# Fitting a nanobody to the sheet face of a ligase D phosphoesterase domain

This site asks a binder to cover hydrophobic side chains on exposed β-strands while accommodating the lysines and glutamates around them. Burying nonpolar surface is generally favorable, but taking water from a nearby charge is costly unless a polar partner replaces it. The target is a DNA ligase D 3'-phosphoesterase domain-containing protein, and the binder is a nanobody (VHH). All structures and binding effects here come from computation, not measurement.

Target sequence: MPTFVVHEHWATAHHFDFRLEMDGVLKSWAVPKGPPLESGTKRLAIAVEDHALEYGSFEGTIPEGGYGAGKVTIWDRGEYVLMEREPHMILIDIQGARLRGPYVLIFMKEERGQEQWLLFKKSS

Starting nanobody: EVQLVESGGGLVQPGRSLTLSCAASGFTVRTSFMGWYRQAPGKQRELVAAIFEDGTHYADSVKGRFTISRDNAKNSIYLQMNSLRPEDTALYYCAAFPPTSTKIYWGQGTQVTVSS

Structure prediction before any mutation:
């Protein structure tokens, strides 16, 4: 099964990166407030560049003066089942330590070359 | 079978209003993600407004002008569009993601044209 990872990044601005193994890379979204734990909470997810699969196991402190300086930790990781993938929606069943169950990414818009998505846990 | 039927589109002058309707069958709108997307010529389909069981979401470009609502008795959603602008010109689609579904469903679309 494909993997997911959520990195927590303590840089100038604290944020989370939600990453899915997909198409041989880590498809990635910046989620400023982090992925939701409860259904009904909707989070902005901003698509960012793909990362190599190997980056999913990274933890460490990027030194001052380097690109992306700050502490990076793995906040959650595991596997997921891809349930459906469409241009406007990704539905997955996440099997992590913190994130469990059906999660949805809904495409909202592209503005200035940046795709904005809505991330939420699907209610049953 | 899930079906979504949009209506209410048309040609209107800037500053006027329109109400779009989407009648749903095959699932219950109350517990579903429902939304309105729009697609202008040569552009990507974008979310305009969404309604959840416990809330709503609006694109920044329509906040304060558009209102999504739900009538559970008629199993329908609506988009009230006020203060229409030429840039609101698009094909508007009703979208549904029912709680028991693994796919998003789309209507056929209703055209809204805002032109002086």
């Amino acid at each position: 099964m494909p993997t997911f990872v959520v990195h927590e990044h303590w840089a100038t601005a604290h944020h989370f990166d939600f990453r899915l193994e997909m198409d041989g890379v880590l498809k990635s979204w910046a989620v400023p407030k982090g992925p939701p734990l409860e259904s009904g909470t909707k989070r902005l997810a901003i698509a960012v560049e793909d990362h190599a699969l190997e980056y999913g196991s990274f933890e460490g402190t990027i030194p001052e003066g380097g690109y992306g300086a700050g502490k990076v930790t793995i906040w959650d990781r595991g596997e997921y089942v891809l349930m459906e993938r469409e241009p406007h929606m990704i539905l997955i069943d996440i099997q992590g330590a913190r994130l469990r169950g059906p999660y949805v990414l809904i495409f909202m818009k592209e503005e200035r070359g940046q795709e904005q998505w809505l991330l939420f846990k699907k209610s049953s | 079978e899930v079906q979504l039927v949009e209506s209410g589109g048309g040609l209107v002058q800037p500053g006027r209003s329109l109400t779009l309707s989407c009648a749903a069958s095959g699932f219950t709108v109350r517990t579903s993600f429902m939304g309105w997307y729009r697609q202008a010529p040569g552009k990507q389909r974008e979310l305009v407004a969404a309604i959840f069981e416990d809330g709503t979401h609006y694109a920044d470009s329509v906040k304060g002008r558009f209102t999504i609502s739900r009538d559970n008795a008629k199993n329908s959603i609506y988009l009230q569009m006020n203060s229409l602008r030429p840039e609101d010109t698009a094909l508007y689609y009703c979208a549904a993601f029912p709680p028991t579904s693994t796919k998003i469903y789309w209507g056929q679309g209703t055209q809204v044209t805002v032109s002086s």

Numbering is sequential along each chain and follows no antibody scheme. Each mutant is built on, and ranked against, the best design so far, called the incumbent.

At the start, the nanobody's framework residues Tyr37 and Leu47 hydrogen-bond to the backbone of target Phe107 and Met108, respectively, and its Trp106 rests against target His88. CDR2 sits by target Lys42, while CDR3 reaches target Met89, Leu91 and Lys122.

## CDR3 beside target Met89 and Lys122

The first mutant, p.Ile104Tyr, replaces a CDR3 isoleucine that only grazes target Glu86 and Met89. It is predicted to weaken binding and is set aside. The modelled complex is too uncertain for its contacts to explain why.

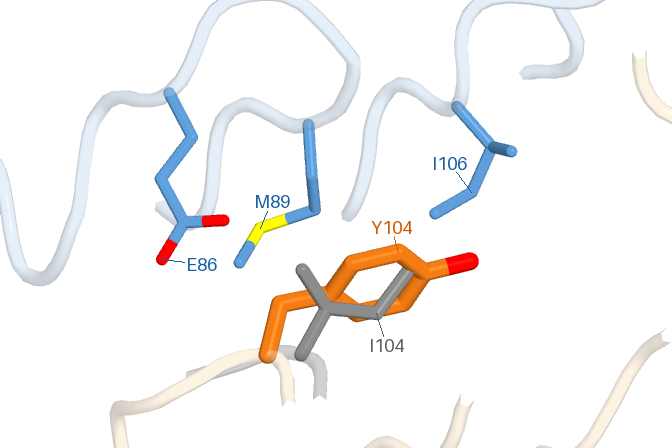
Binder p.Ile104Tyr, with the old side chain in gray, the new one in orange, and target Glu86, Met89 and Ile106 in blue. Each close-up shows one of several predicted models, with close polar atoms joined by dashes; only those that persist from model to model count as bonds in the text.

With p.Ile104Gln, a polar amide replaces the same lightly engaged isoleucine. This is expected to reduce affinity, so the starting design stays. Again no dependable binding geometry emerges, leaving the cause open.

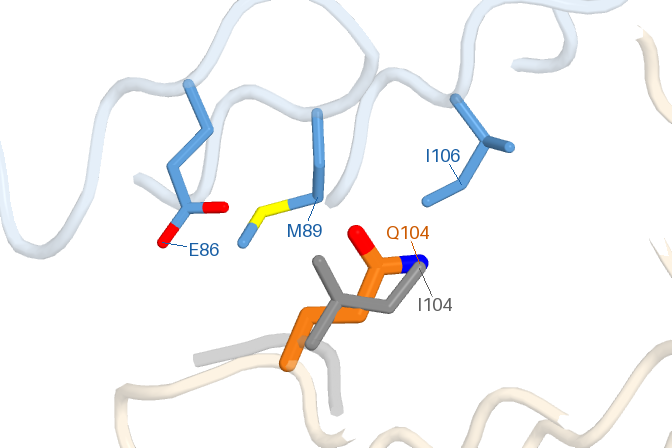
Binder p.Ile104Gln beside target Glu86, Met89 and Ile106.

The mutation p.Pro98Leu changes a CDR3 proline whose backbone hydrogen-bonds to target Lys122. Leucine is predicted to diminish binding, and proline is retained. The mutant cannot be placed reliably on the target. Proline's ring may help hold the loop in shape, though no contacts confirm this.

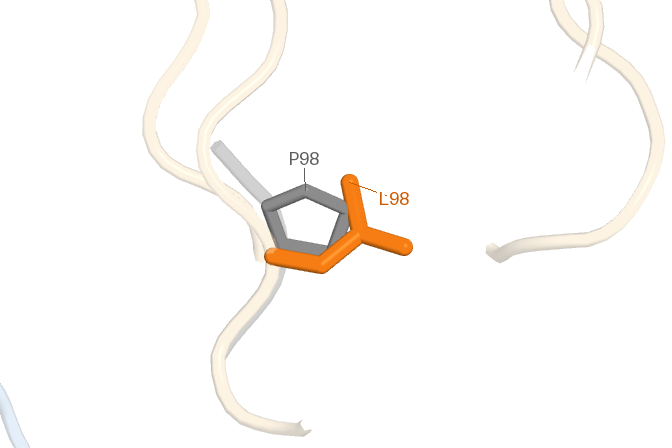
Binder p.Pro98Leu, with no target residue near enough to be drawn.

## CDR2 over target Lys42 and Phe120

In p.Phe52Gln, the nanobody gives up a ring that lies against target Lys42 and Phe120. Predicted binding is essentially unchanged, and the incumbent stands. Gln52 still meets target Phe120, while binder Phe33 now touches both target residues, which may compensate. At target His88, packing by binder Ile104 replaces that by binder Arg45.

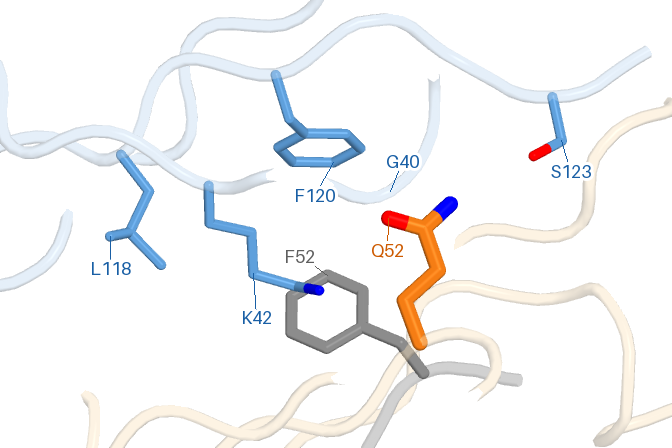
Binder p.Phe52Gln among target Gly40, Lys42, Leu118, Phe120 and Ser123.

The mutant p.Phe52Trp enlarges that same ring over target Lys42 and Phe120. It is predicted to weaken binding and is dropped. The indole may be too bulky here, but without a trustworthy model of the complex this is conjecture.

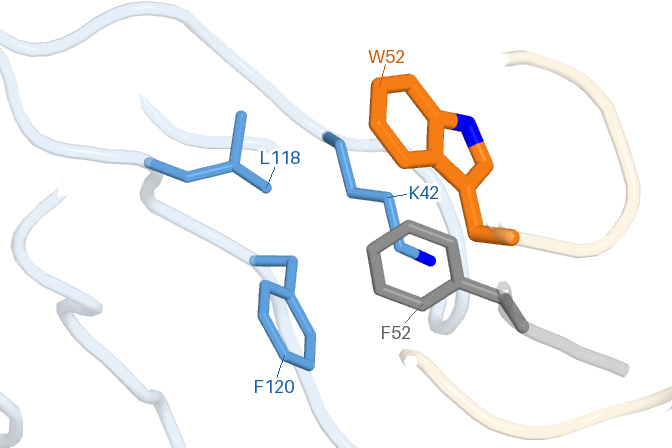
Binder p.Phe52Trp with target Lys42, Leu118 and Phe120.

## The hydrophobic middle of the sheet

Two CDR3 positions change in p.Phe97Leu/p.Ile104Met. Binder Phe97 covers target Met89, Leu91, Val104 and Lys122, whereas binder Ile104 just brushes target Glu86 and Met89. The pair is predicted to strengthen binding and becomes the incumbent.

Leu97 keeps its predecessor's partners except target Leu91. Met104 settles against target Met89 and Ile106, and binder Phe33 gains contact with target Phe120. A smaller residue alongside a flexible one may fit the sheet more closely, but neither mutation can be credited alone.

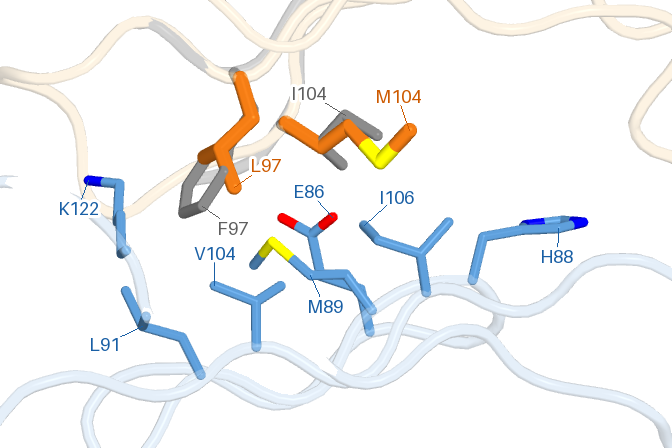
Binder p.Phe97Leu/p.Ile104Met with target residues including Met89, Leu91, Val104, Ile106 and Lys122.

Next, p.Phe33Tyr/p.Leu97Val adds a hydroxyl to the CDR1 ring touching target Ile106 and Phe120, and shortens the leucine touching target Met89, Val104 and Lys122. The combination is expected to reduce affinity sharply, and neither mutation is kept. Tyr33 holds the same partners, but Val97 reaches only target Met89. Target His88 gains contact with binder Met104 and loses it with binder Tyr37. Poorer coverage by valine plausibly contributes, although the hydroxyl may carry its own cost.

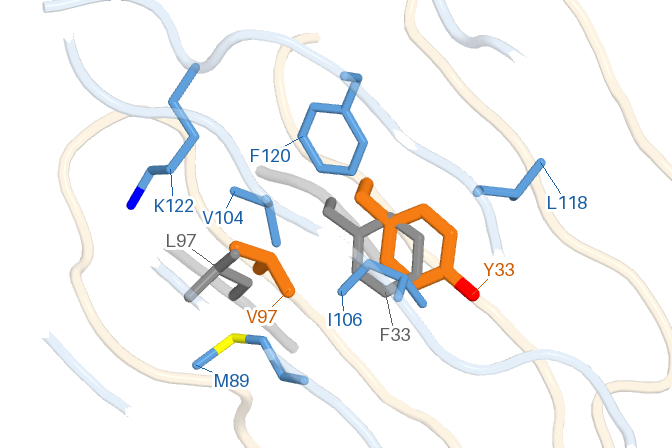
Binder p.Phe33Tyr/p.Leu97Val with target Met89, Val104, Ile106, Leu118, Phe120 and Lys122.

## The target loop around Gly40

The CDR2 mutation p.Asp54Tyr removes an aspartate that forms a salt bridge with target Lys42 in the starting design but has no stable partner in the incumbent. It is predicted to boost binding and is carried forward. Tyr54 lies against target Gly40. Glycine leaves the backbone accessible, so the ring probably finds a flat surface to cover.

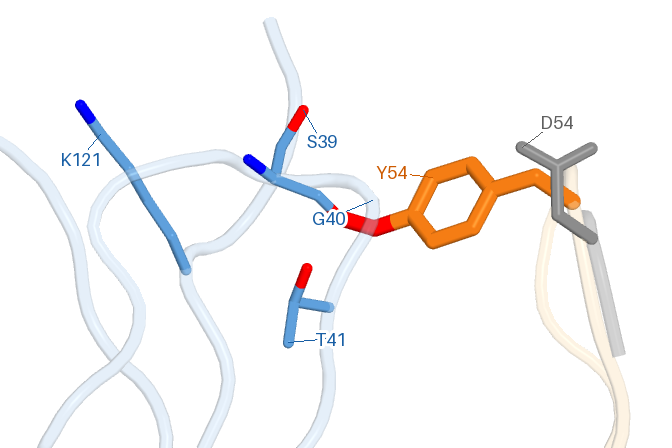
Binder p.Asp54Tyr near target Ser39, Gly40, Thr41 and Lys121.

## Around target Ile106

With p.Met104Tyr, a ring replaces the binder methionine resting on target Met89 and Ile106. Expected affinity stays about level, so methionine remains. Tyr104 keeps both contacts, adds target His88 and makes a backbone hydrogen bond with target Glu86. Binder Glu46 also gains target Lys109, but binder Gln44 and Leu97 lose target Phe107 and Met89, respectively, so the gains and losses may cancel. Since tyrosine fares worse than isoleucine here in the starting design, its effect seems to depend on the surrounding residues.

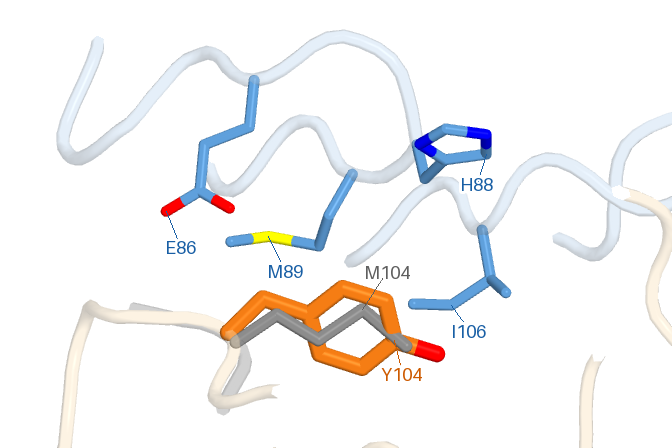
Binder p.Met104Tyr beside target Glu86, His88, Met89 and Ile106.

As a single mutation, p.Phe33Tyr alters the ring that meets target Ile106 and Phe120. It is predicted to diminish binding, leaving the incumbent in place. Tyr33 preserves both contacts, but binder Tyr37 loses its hydrogen bond to the backbone of target Phe107. The hydroxyl may be awkward to accommodate among nonpolar neighbors.

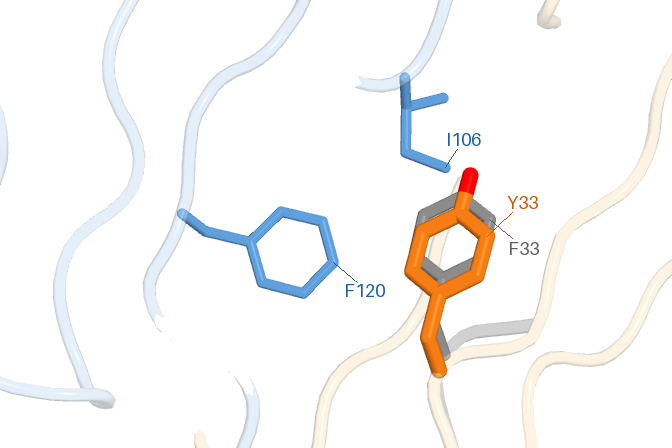
Binder p.Phe33Tyr with target Ile106 and Phe120.

## The polar rim at target Lys122 and Lys42

In p.Pro99Ser, serine replaces a CDR3 proline with a backbone hydrogen bond to target Lys122. The mutant is expected to enhance affinity and takes over as incumbent. Ser99 makes the same bond, and binder Arg45 no longer packs against target His88, so the contacts do not explain the gain. A less constrained backbone might let the loop sit more comfortably.

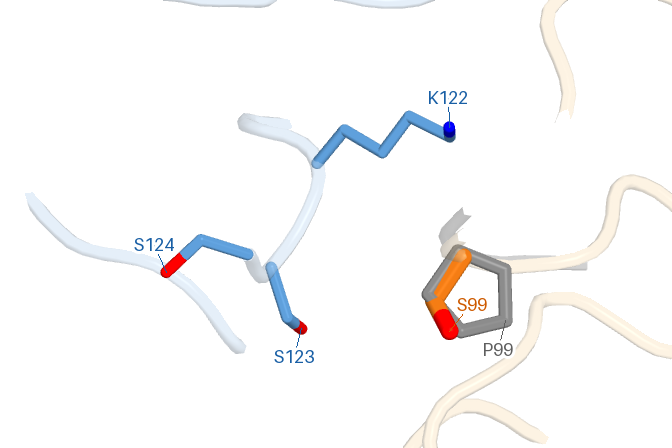
Binder p.Pro99Ser near target Lys122, Ser123 and Ser124.

The mutation p.Phe52Asp puts a short acid in place of a ring that now contacts target Lys42, Leu118 and Phe120. This is predicted to strengthen binding, and it joins the incumbent. Asp52 trades that packing for a salt bridge with target Lys42. Binder Tyr54 extends to target Ser39, while binder His57 loses contact with the lysine. Pairing the lysine's charge appears to be worth more than covering it with a ring.

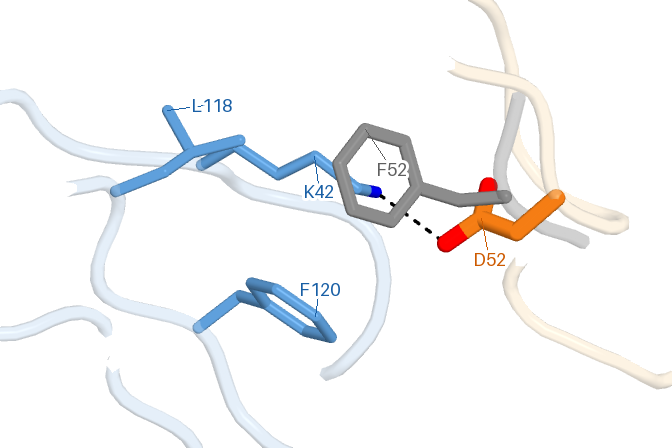
Binder p.Phe52Asp with target Lys42, Leu118 and Phe120.

The double mutant p.Glu53Asn/p.Thr102Ser changes a CDR2 glutamate hydrogen-bonded to target Ser123 and a CDR3 threonine leaning on target Leu91. It has no clear effect on predicted binding and is not adopted. Asn53 finds no lasting partner, and Ser102 only skims target Met83, Glu84, Met89 and Leu91. The original contacts may contribute little, although opposing effects of the two mutations cannot be excluded.

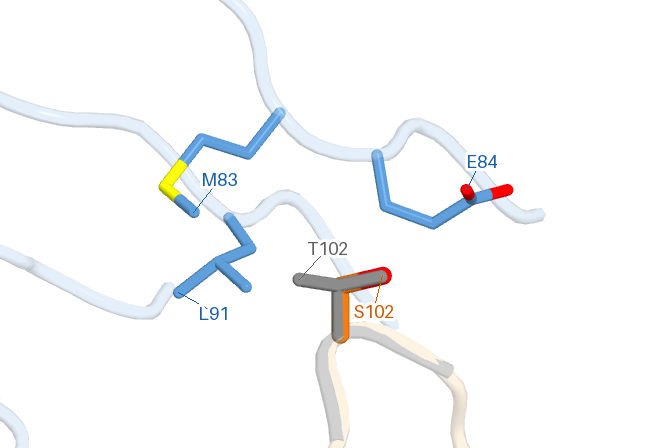
Binder p.Thr102Ser near target Met83, Glu84 and Leu91.

## CDR1 and CDR2 around target Phe120

In p.Phe33Tyr/p.Glu53His, the residues replaced are a phenylalanine now touching target Lys42, Ile106 and Phe120 and the glutamate bonded to target Ser123. Together the mutations are predicted to weaken binding, and both are discarded. Tyr33 retains target Ile106 and Phe120 but loses the lysine, while His53 makes no persistent contact. Either loss could matter.

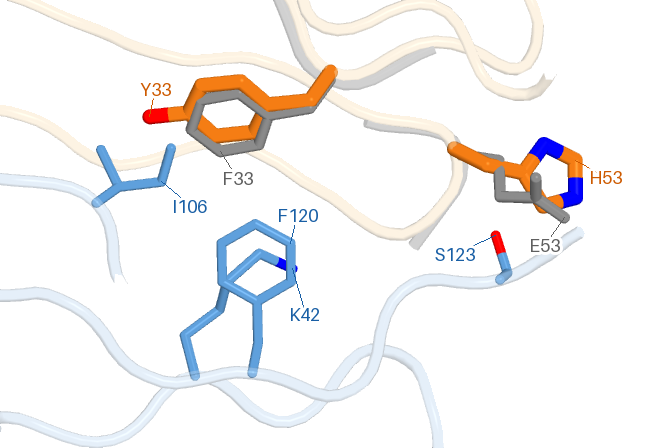
Binder p.Phe33Tyr/p.Glu53His with target Lys42, Ile106, Phe120 and Ser123.

With p.Phe33Val, a small branched side chain replaces the ring spanning target Lys42, Ile106 and Phe120. The substitution is expected to reduce affinity, so phenylalanine stays. Val33 touches only target Phe120. Binder Pro98 and Ser99 also lose their backbone hydrogen bonds to target Lys122, and binder Met104 parts from target Ile106. This suggests that the ring's bulk helps seat CDR3.

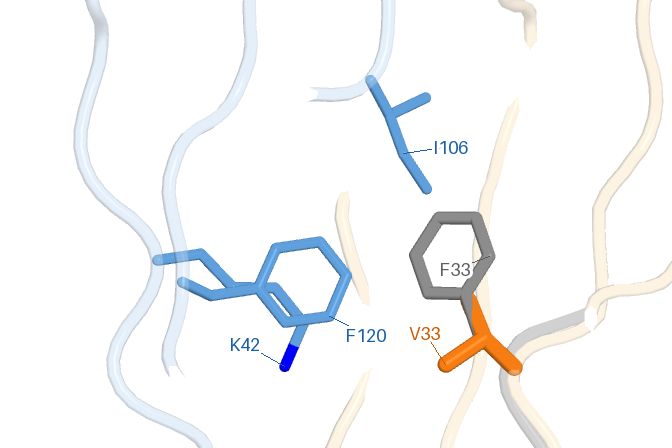
Binder p.Phe33Val beside target Lys42, Ile106 and Phe120.

The single mutation p.Phe33Tyr is applied to the present incumbent, where the ring's partners are target Lys42, Ile106 and Phe120. It is again predicted to diminish binding and is not retained. Tyr33 keeps the two hydrophobic partners and loses the lysine. Because the contacts lost with tyrosine vary between backgrounds, the likeliest common cause is a hydroxyl that suits this patch poorly.

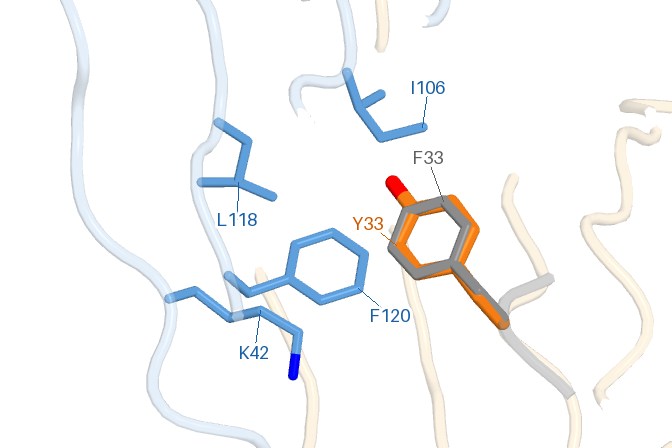
Binder p.Phe33Tyr among target Lys42, Ile106, Leu118 and Phe120.

In p.Asp52Gln, a longer, neutral amide replaces the aspartate paired with target Lys42. The change is predicted to weaken binding, and Asp52 remains. Gln52 hydrogen-bonds to the lysine and lies against both it and target Phe120. However, binder Glu53 loses its bond to target Ser123, and binder Tyr54 leaves target Ser39. With glutamine roughly matching phenylalanine earlier, aspartate's advantage probably comes from its charge, its short reach or both.

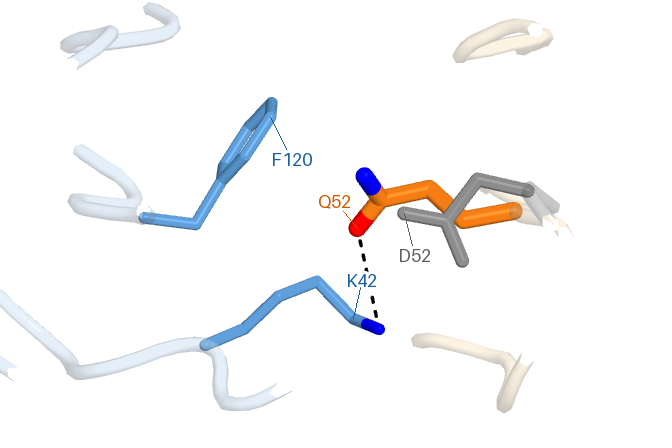
Binder p.Asp52Gln with target Lys42 and Phe120.

## The whole interface

The top-ranked design carries p.Phe52Asp/p.Asp54Tyr/p.Phe97Leu/p.Pro99Ser/p.Ile104Met. Together these mutations are expected to enhance affinity greatly over the start, and the interface is modelled with confidence.

Final nanobody: EVQLVESGGGLVQPGRSLTLSCAASGFTVRTSFMGWYRQAPGKQRELVAAIDEYGTHYADSVKGRFTISRDNAKNSIYLQMNSLRPEDTALYYCAALPSTSTKMYWGQGTQVTVSS

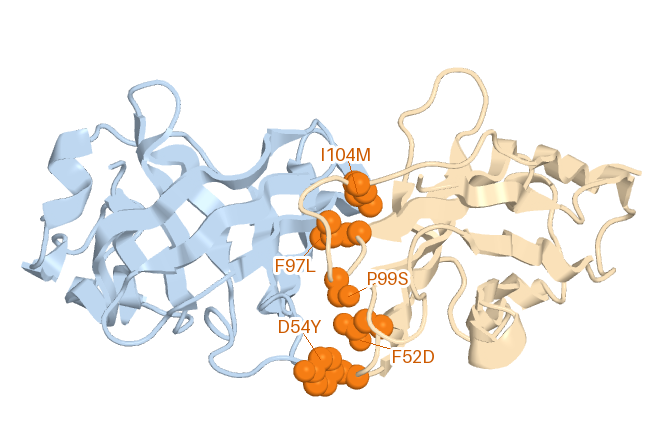
The whole final complex, with the target in pale blue, the binder in pale orange and the side chains that differ from the start as orange spheres.

Over the sheet, the predictions favor nonpolar side chains of the appropriate size. Binder Phe33 covers target Ile106 and Phe120, and binder Leu97 and Met104, supported only as a pair, cover target Met89, Val104 and Ile106. At the rim, they favor a short acid at binder position 52 for target Lys42 and a tyrosine at binder position 54 for target Ser39, Gly40 and Ser123.

Target Lys122 is held by backbone hydrogen bonds from binder Pro98, Ser99 and Ser101, with proline preferred to leucine at 98 and serine to proline at 99. The framework contacts of binder Tyr37, Leu47 and Trp106 with target Phe107, Met108 and His88 appear in both the starting and final designs, so they seem worth preserving, though no mutant tests them directly.

The predictions argue against tyrosine or valine at binder position 33, especially tyrosine combined with valine at 97. They also disfavor giving up the acid at 52 for an amide or an aromatic ring. At binder position 104, glutamine ranks poorly in the starting background, and tyrosine brings no predicted gain in either setting tried.